User: The site on this HEPN domain-containing protein, from unclassified Candidatus Bathyarchaeota, poses a mixed chemical problem: its helices display aromatic rings among small polar groups, lysines and arginines. A binder has to cover greasy surface while accommodating groups that would otherwise bond with water.

Target sequence: MDKYLNLTQTIEKEVSERAGEAIEERKSIKELLQGKALKALEEARALLDKSVEALLKKDYMELKRNLWLASSNTEYAAFLLAKTLGEKPRITLKNPVKGEGDLDGLLAYSIQNLEEAYFNLKRGGNLEAYKLVKTTRLTLTKLLELLEKKK

Starting minibinder, 81 residues: MDIEEVYELVKEIAEEFGIPEDEFEELFNEFMEDAPNPEQALYALLQFLKDLSEDELLEDPDFEEVFEDLEELADEFLEEQ

Folding the sequences together gives this model.
Amino acid sequence: MDKYLNLTQTIEKEVSERAGEAIEERKSIKELLQGKALKALEEARALLDKSVEALLKKDYMELKRNLWLASSNTEYAAFLLAKTLGEKPRITLKNPVKGEGDLDGLLAYSIQNLEEAYFNLKRGGNLEAYKLVKTTRLTLTKLLELLEKKK
Amino acid sequence: MDIEEVYELVKEIAEEFGIPEDEFEELFNEFMEDAPNPEQALYALLQFLKDLSEDELLEDPDFEEVFEDLEELADEFLEEQ
């Protein structure tokens, strides 16, 4: 039996089958996923800091690259958080992303949402963190779309 | 290298963890639900496999080479925009 054949089942099963090892360590699969999501958010934040620098230098290729990587990290964080929540939560975006020509604002909005997601996740607020990560990812996609015209 | 070749490399890595092809396809499709393109879905999926490898203390595949391949594809796409 190869535990990798049952990856998703193994994660869910380990949460329910830890009785024999309860004394040794009490770390849940949920806490493991939360920790990895925090790392992904930290990486995304570092990439957004580099994106601010690139925007100030008008280095649009570097800006696109850092936004692309940040978007991938927020996608991964969202995947991990969804697994901690079981079913995918219903998501309602409160503030629609603004249109063309607002690069500074959208980048600041992305950073603000990512910081709030990180804060919520540190406090065990996985649902709110998930919503904010999804908003961040969608905002980053919009940023990349707006930059398609920049060379 | 093109996206289909990178997909196959990531699939081979997943097979080393015992993930059969049909389960790999389901996992890839899960990442594709939120990803804007297959390259970013594969990048996120590769991050998941790397994290799984580290948690299990397994001998690591050459993840860095595949990450570099994905980053090159991203650079080519972004330069053509």

How do the two meet?

Advisor: Every structure and every change in binding here is a prediction, not a measurement. The binder's helix 3 runs across target Trp68, Ser72 and Tyr76. Helix 2 covers target Phe79 and pairs acidic side chains with nearby lysines, while helix 4 reaches target Met61, Lys64 and Arg65. Each replacement is made in the binder, and each mutant is compared with its parent, the best design so far.

User: Say whether glutamate 30 to tyrosine raises binding.

Advisor: It doesn't; it lowers predicted binding. On binder helix 2, Glu30 lies against target Phe79 and forms a salt bridge with target Lys83. Tyrosine keeps the ring contact and reaches target Lys88, but it is uncharged. The new contact apparently fails to repay the lost salt bridge.

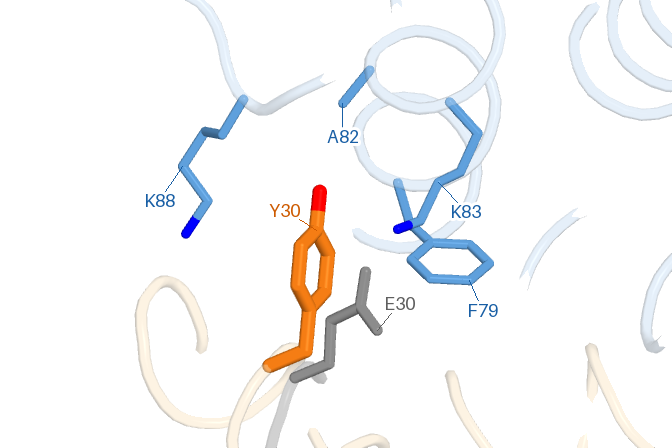
Glutamate 30 to tyrosine, with the old side chain gray, the new one orange, and target residues including Phe79, Lys83 and Lys88 blue. The close-ups each come from a single predicted structure, whose polar contacts are dashed; the discussion ignores those that don't recur across predictions.

User: Compared with the parent, does aspartate 51 to glutamate improve binding?

Advisor: No, predicted binding declines sharply. Asp51, on binder helix 3, touches target Lys36 and hydrogen-bonds to target Tyr76. Glutamate, one methylene longer, makes a salt bridge with the lysine and still touches the tyrosine, but loses the hydrogen bond. With the charge unchanged, the placement of the carboxylate seems to be what matters.

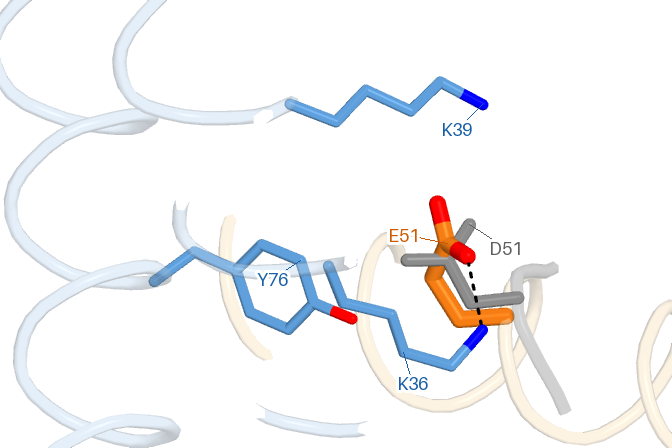
Aspartate 51 to glutamate, beside target Lys36, Lys39 and Tyr76.

User: Does phenylalanine 48 to leucine improve binding, or is it a liability?

Advisor: It's a predicted liability in this parent. Either side chain on binder helix 3 meets target Leu7, Tyr76 and Phe79, and binder Leu27 even gains contact with target Leu7. Leucine may fill the space less fully, but the contacts don't explain the drop.

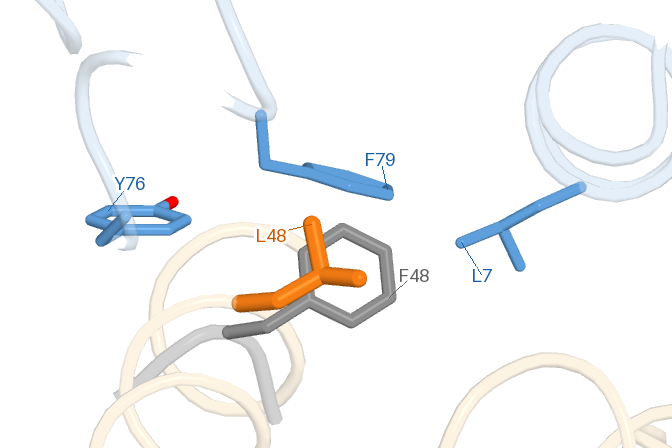
Phenylalanine 48 to leucine, with target Leu7, Tyr76 and Phe79.

User: Good or bad for binding: tyrosine 43 to phenylalanine?

Advisor: Very bad, by prediction. Both rings, on binder helix 3, rest against target Trp68, Leu69 and Ser72, and binder Gln40 gains a hydrogen bond to target Ser71 in the mutant. Only the hydroxyl is removed, so it appears important, although no modelled contact shows why.

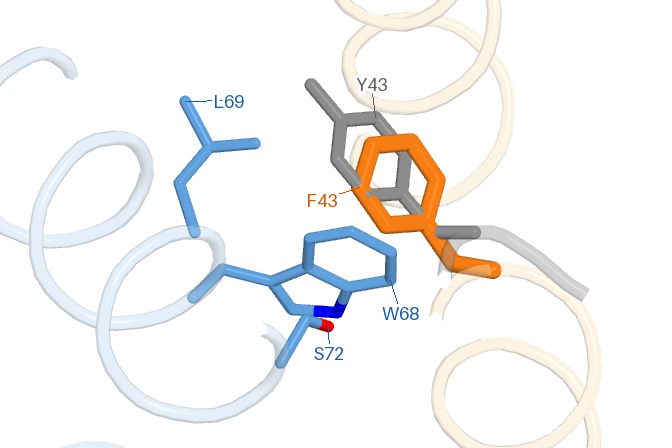
Tyrosine 43 to phenylalanine, with target Trp68, Leu69 and Ser72.

User: Say whether glutamate 23 to phenylalanine, tyrosine 43 to valine and alanine 44 to asparagine together raise binding.

Advisor: They don't; predicted binding falls steeply. In the parent, Glu23 on helix 2 only grazes target Tyr4 and Leu5, Tyr43 covers target Trp68, and Ala44 sits against target Glu75 and Tyr76. The mutant cannot be placed reliably, so its contacts are unknown and no single replacement takes the blame.

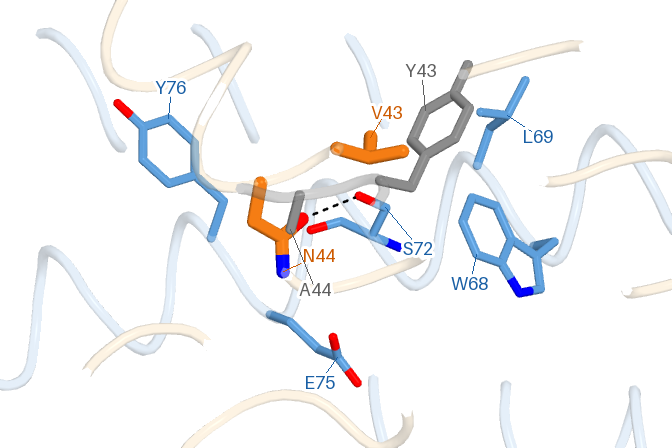
Tyrosine 43 to valine and alanine 44 to asparagine, with target Trp68, Ser72, Glu75 and Tyr76.

User: Is binding better than the parent's with glutamate 30 to glutamine, glutamine 40 to tyrosine and glutamate 56 to tryptophan?

Advisor: No, it is predicted to be far weaker. The binder gives up the charge that pairs with target Lys83, the helix 3 amide that hydrogen-bonds to target Ser72 and the Trp68 backbone, and a glutamate touching target Lys3. No dependable bound arrangement emerges to show what the new residues do.

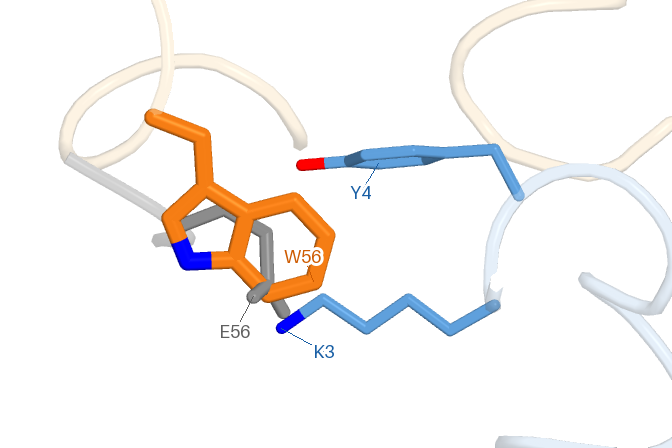
Glutamate 56 to tryptophan near target Lys3 and Tyr4, with the mutant laid onto the parent's pose.

User: Does phenylalanine 63 to leucine help binding, or is it a liability?

Advisor: It improves predicted binding, and this mutant becomes the parent. Position 63, on binder helix 4, has no lasting contact with the target as either residue, so direct contacts don't explain the gain. The binder's own helices may settle together differently.

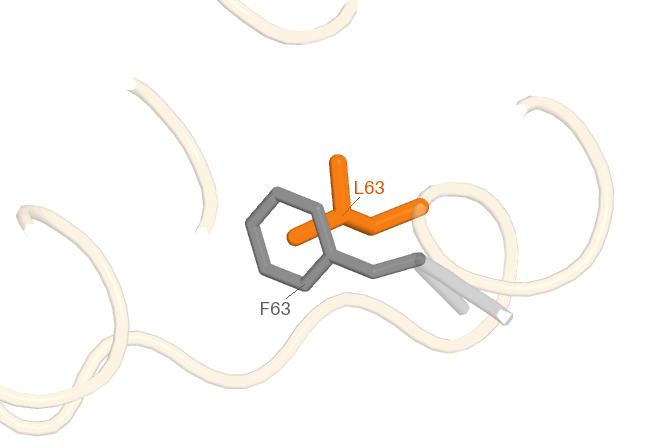
Phenylalanine 63 to leucine, with no target residue near enough to draw.

User: Good or bad for binding: glutamine 40 to glutamate?

Advisor: Bad, with a large predicted loss. The binder's glutamine amide can donate a hydrogen bond to the backbone of target Trp68, which a carboxylate cannot do. Glu40 loses that bond, though it finds hydrogen bonds with target Ser71 and Ser72. It also puts negative charge near target Glu75, so repulsion probably adds to the cost.

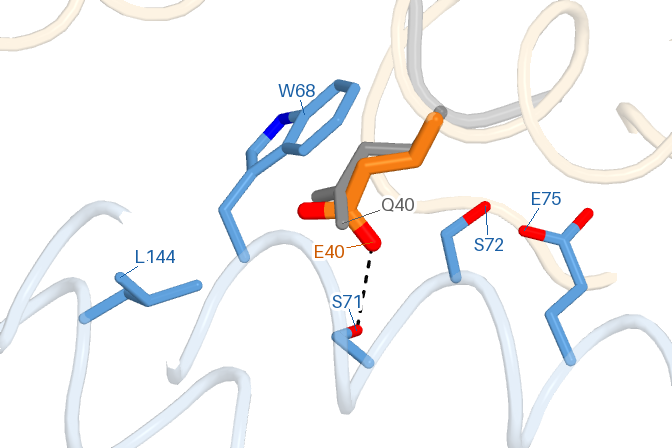
Glutamine 40 to glutamate, with target Trp68, Ser71, Ser72 and Glu75.

User: Is alanine 44 to isoleucine an improvement or a liability?

Advisor: A liability, as modelled. Binder Ala44 fits against target Glu75 and Tyr76. Isoleucine also reaches target Ser72, but binder Phe31 loses contact with target Glu75 and Tyr76, and binder Asp34 ends up near that same glutamate. The branched side chain seems to crowd helix 2 out of its preferred position.

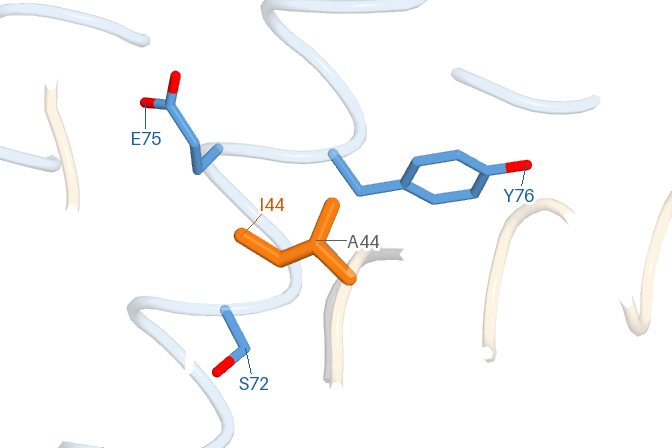
Alanine 44 to isoleucine, with target Ser72, Glu75 and Tyr76.

User: Against the parent, does binding improve with glutamate 23 to lysine, phenylalanine 31 to isoleucine and aspartate 51 to serine?

Advisor: No, computed binding declines greatly. Binder position 23 makes no stable contact either way. Binder Ile31 keeps target Glu75 and Phe79, and Ser51 hydrogen-bonds to target Lys36, but both positions let go of target Tyr76, and the binder shifts. Uncovering that tyrosine is a plausible cause, though the replacements aren't separated.

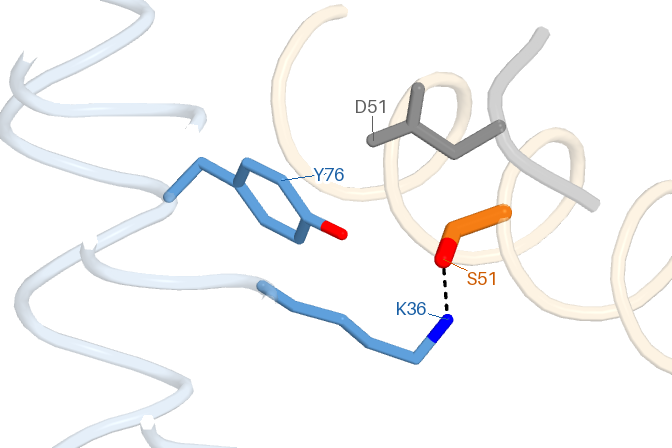
Aspartate 51 to serine, with target Lys36 and Tyr76.

User: Good or bad for binding: phenylalanine 48 to leucine, now that the parent carries Leu63?

Advisor: Neither; predicted binding is about level. Here binder Phe48 touches only target Tyr76. Leucine adds target Leu7 and Ile11, while binder Gln47 loses its hydrogen bond to target Asn73, perhaps an even trade. The parent stays. The same replacement is harmful in the starting design, so its effect depends on the surrounding sequence.

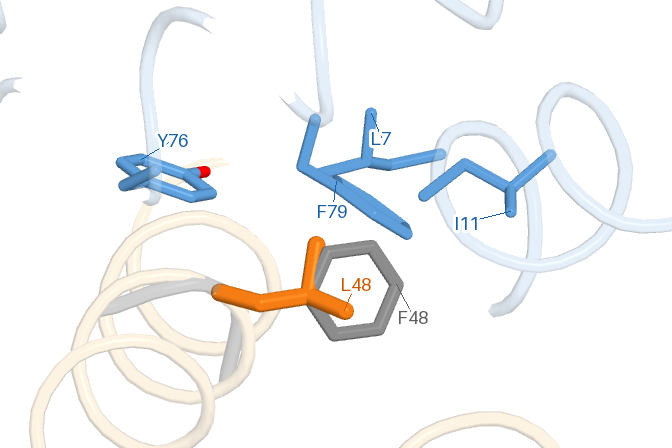
Phenylalanine 48 to leucine, with target Leu7, Ile11, Tyr76 and Phe79.

User: Say whether phenylalanine 48 to leucine, aspartate 51 to serine and aspartate 75 to alanine raise binding.

Advisor: They don't; they lower predicted binding a great deal. Binder Leu48 adds contact with target Leu7. Ser51 bonds to target Lys36 but leaves Tyr76, and Ala75 on binder helix 4 cannot keep the salt bridge to target Arg65. Since Leu48 alone is neutral in this parent, the missing carboxylates are the likelier cause.

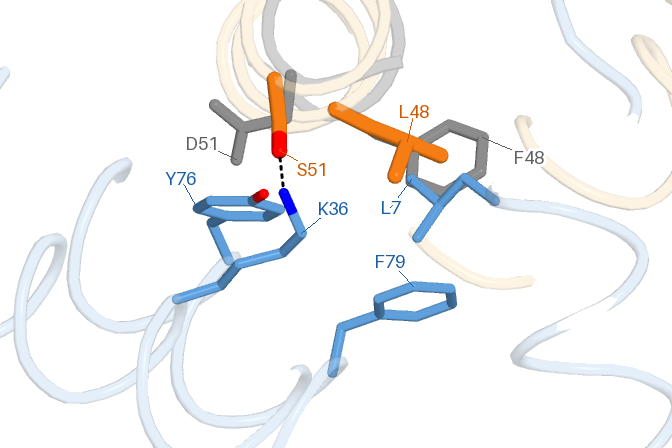
Phenylalanine 48 to leucine and aspartate 51 to serine, with target Leu7, Lys36, Tyr76 and Phe79.

User: Compared with the parent, is binding improved by glutamate 39 to aspartate, glutamine 47 to leucine and phenylalanine 48 to leucine?

Advisor: Yes, predicted binding improves, and all three helix 3 replacements pass into the new parent. Binder position 39 still just brushes target Trp68. Leu47 trades the hydrogen bond to target Asn73 for close contact with it, both new leucines lie against target Tyr76, and binder Asp51 gains a salt bridge to target Lys39. Nonpolar cover may suit the tyrosine ring, but the credit belongs to the set.

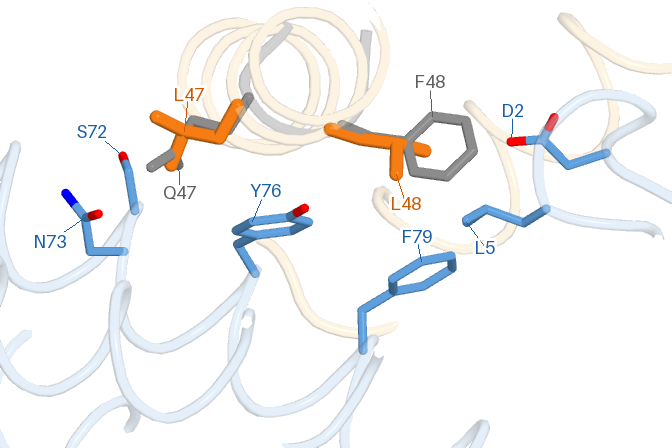
Glutamine 47 to leucine and phenylalanine 48 to leucine, with target Ser72, Asn73, Tyr76 and Phe79.

User: Do glutamate 30 to proline, glutamine 40 to leucine and leucine 78 to threonine improve binding, or are they a liability?

Advisor: They're a severe predicted liability. The mutant has no trustworthy placement, leaving only chemical inference. Proline may disrupt binder helix 2 and cannot pair with target Lys83, leucine lacks glutamine's hydrogen-bonding amide, and threonine offers less nonpolar surface where binder Leu78 meets target Lys64 and Trp68.

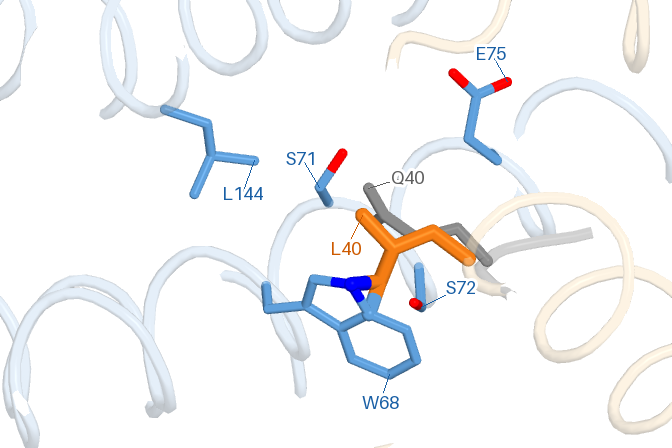
Glutamine 40 to leucine, with target Trp68, Ser71, Ser72 and Glu75.

User: Good or bad for binding: isoleucine 19 to valine, leucine 52 to isoleucine and leucine 78 to valine?

Advisor: Bad, by a wide predicted margin. Binder position 19, in a loop, has no persistent target contact either way. Position 52 moves from target Tyr4 and Leu5 to Leu7. Val78 keeps leucine's partners and adds target Arg65, but binder Glu79 and Gln81 lose target Met61 and Glu148, respectively. A loosened binder tail may contribute.

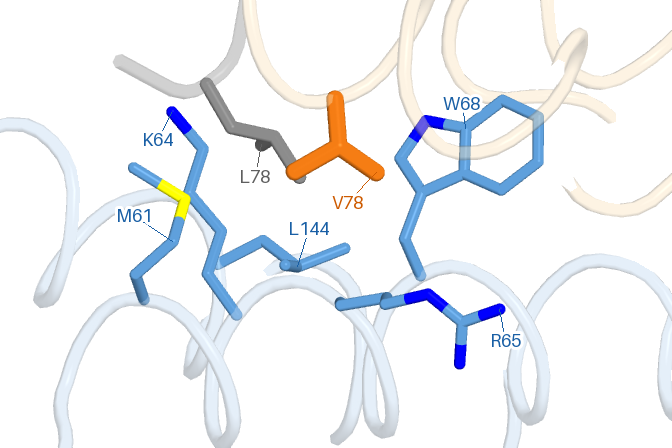
Leucine 78 to valine, with target Met61, Lys64, Arg65 and Trp68.

User: Say whether aspartate 34 to glutamate, glutamate 71 to asparagine and leucine 78 to valine raise binding.

Advisor: They don't; expected binding is much lower. On binder helix 2, Glu34 keeps the salt bridge to target Lys134 but swaps the one with Lys88 for Arg137. On helix 4, Asn71 forfeits the bridge to target Arg65, and Val78 leaves target Lys64, losing a backbone hydrogen bond, to touch Trp68 and Leu69. Any of these changes could contribute.

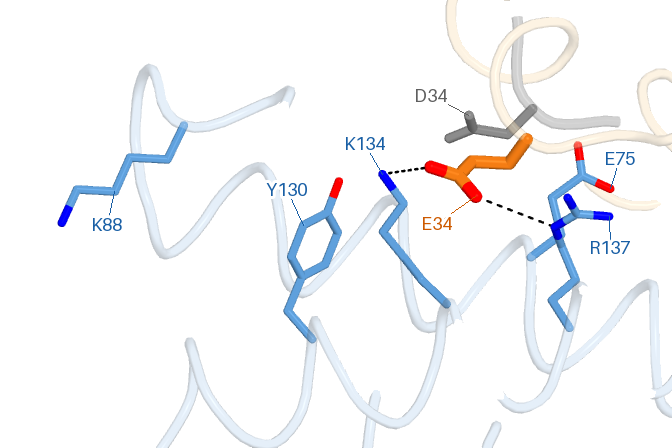
Aspartate 34 to glutamate, with target Lys88, Lys134 and Arg137.

User: Does leucine 52 to isoleucine alone bind better than the parent?

Advisor: No, predicted binding is on a par, and the parent stays. This helix 3 position again exchanges target Tyr4 and Leu5 for Leu7, while binder Leu27 and Leu48 gain target Ile11, possibly compensating. That tolerance points toward the valines at binder positions 19 and 78, or the combination, to explain the earlier triple mutant containing Ile52.

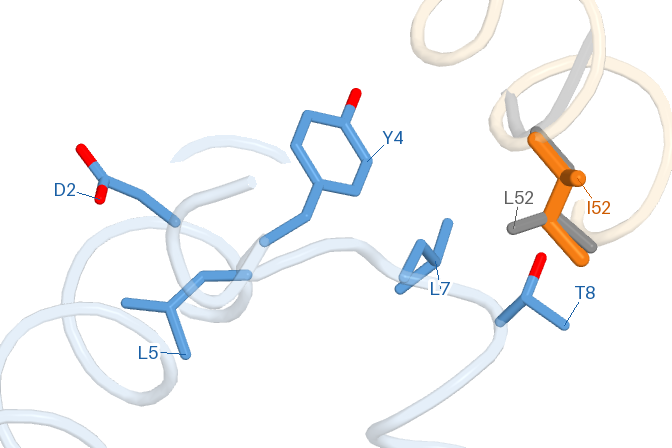
Leucine 52 to isoleucine, with target Tyr4, Leu5 and Leu7.

User: Are proline 36 to histidine, leucine 47 to isoleucine and leucine 52 to aspartate an improvement or a liability?

Advisor: A large liability, by prediction. In a binder loop, His36 hydrogen-bonds to target Glu148, whereas proline hardly reaches the target. Ile47 adds target Ser72, and Asp52 leaves target Tyr4 and Leu5 for Asn6 and the Leu7 backbone. Meanwhile binder Ala44 loses target Tyr76, and binder Leu78 loses target Trp68. The new polar contacts may not make up for the nonpolar ones surrendered.

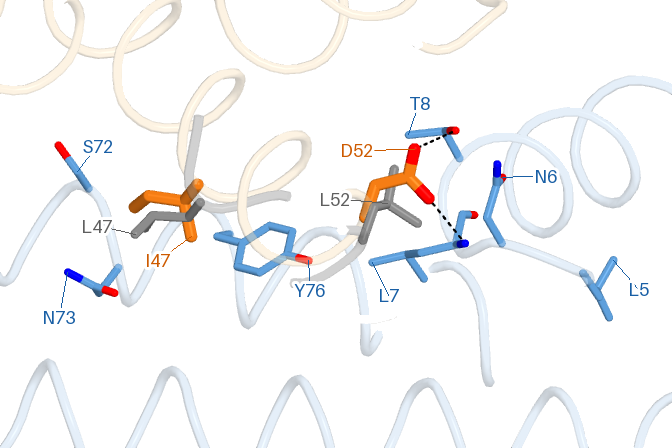
Leucine 47 to isoleucine and leucine 52 to aspartate, with target Asn6, Leu7, Ser72, Asn73 and Tyr76.

User: Which design is best overall?

Advisor: The one combining phenylalanine 63 to leucine with glutamate 39 to aspartate, glutamine 47 to leucine and phenylalanine 48 to leucine. Its predicted binding is far better than the starting design's, and its interface is modelled with confidence.

Final sequence: MDIEEVYELVKEIAEEFGIPEDEFEELFNEFMEDAPNPDQALYALLLLLKDLSEDELLEDPDLEEVFEDLEELADEFLEEQ

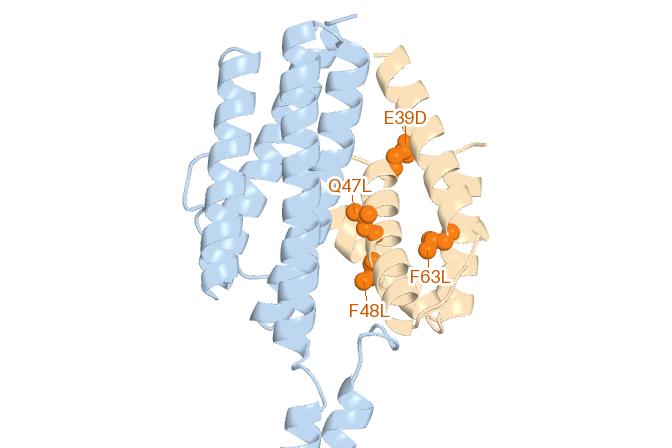
The final complex, with the target pale blue, the binder pale orange and side chains that differ from the start as orange spheres.

User: What does this target want from a binder?

Advisor: The predictions favor a closely fitted helix 3. That means a neutral amide at binder position 40 for target Ser72 and the Trp68 backbone, tyrosine with its hydroxyl at 43, a small alanine at 44, and a short aspartate at 51 to bond with target Tyr76. Leucines at binder positions 47 and 48 are favored as a set with Asp39, position 52 accepts leucine or isoleucine, and Leu63 helps from outside the interface.

Around that center, the best design keeps binder Phe31 against target Tyr76 and Phe79, and binder Leu78 against target Lys64 and Trp68. Its acids meet the target's basic rim: Glu30 with Lys83, Asp34 with Lys88 and Lys134, and Glu71 and Asp75 with Arg65. Of these, only Glu30 is replaced on its own, so support for the rest is less direct.

The predictions argue against negative charge at binder position 40, bulk at 44, removing the hydroxyl at 43, lengthening the acid at 51 and giving up salt bridges at the rim. On this surface, even a conservative replacement can carry a large predicted cost.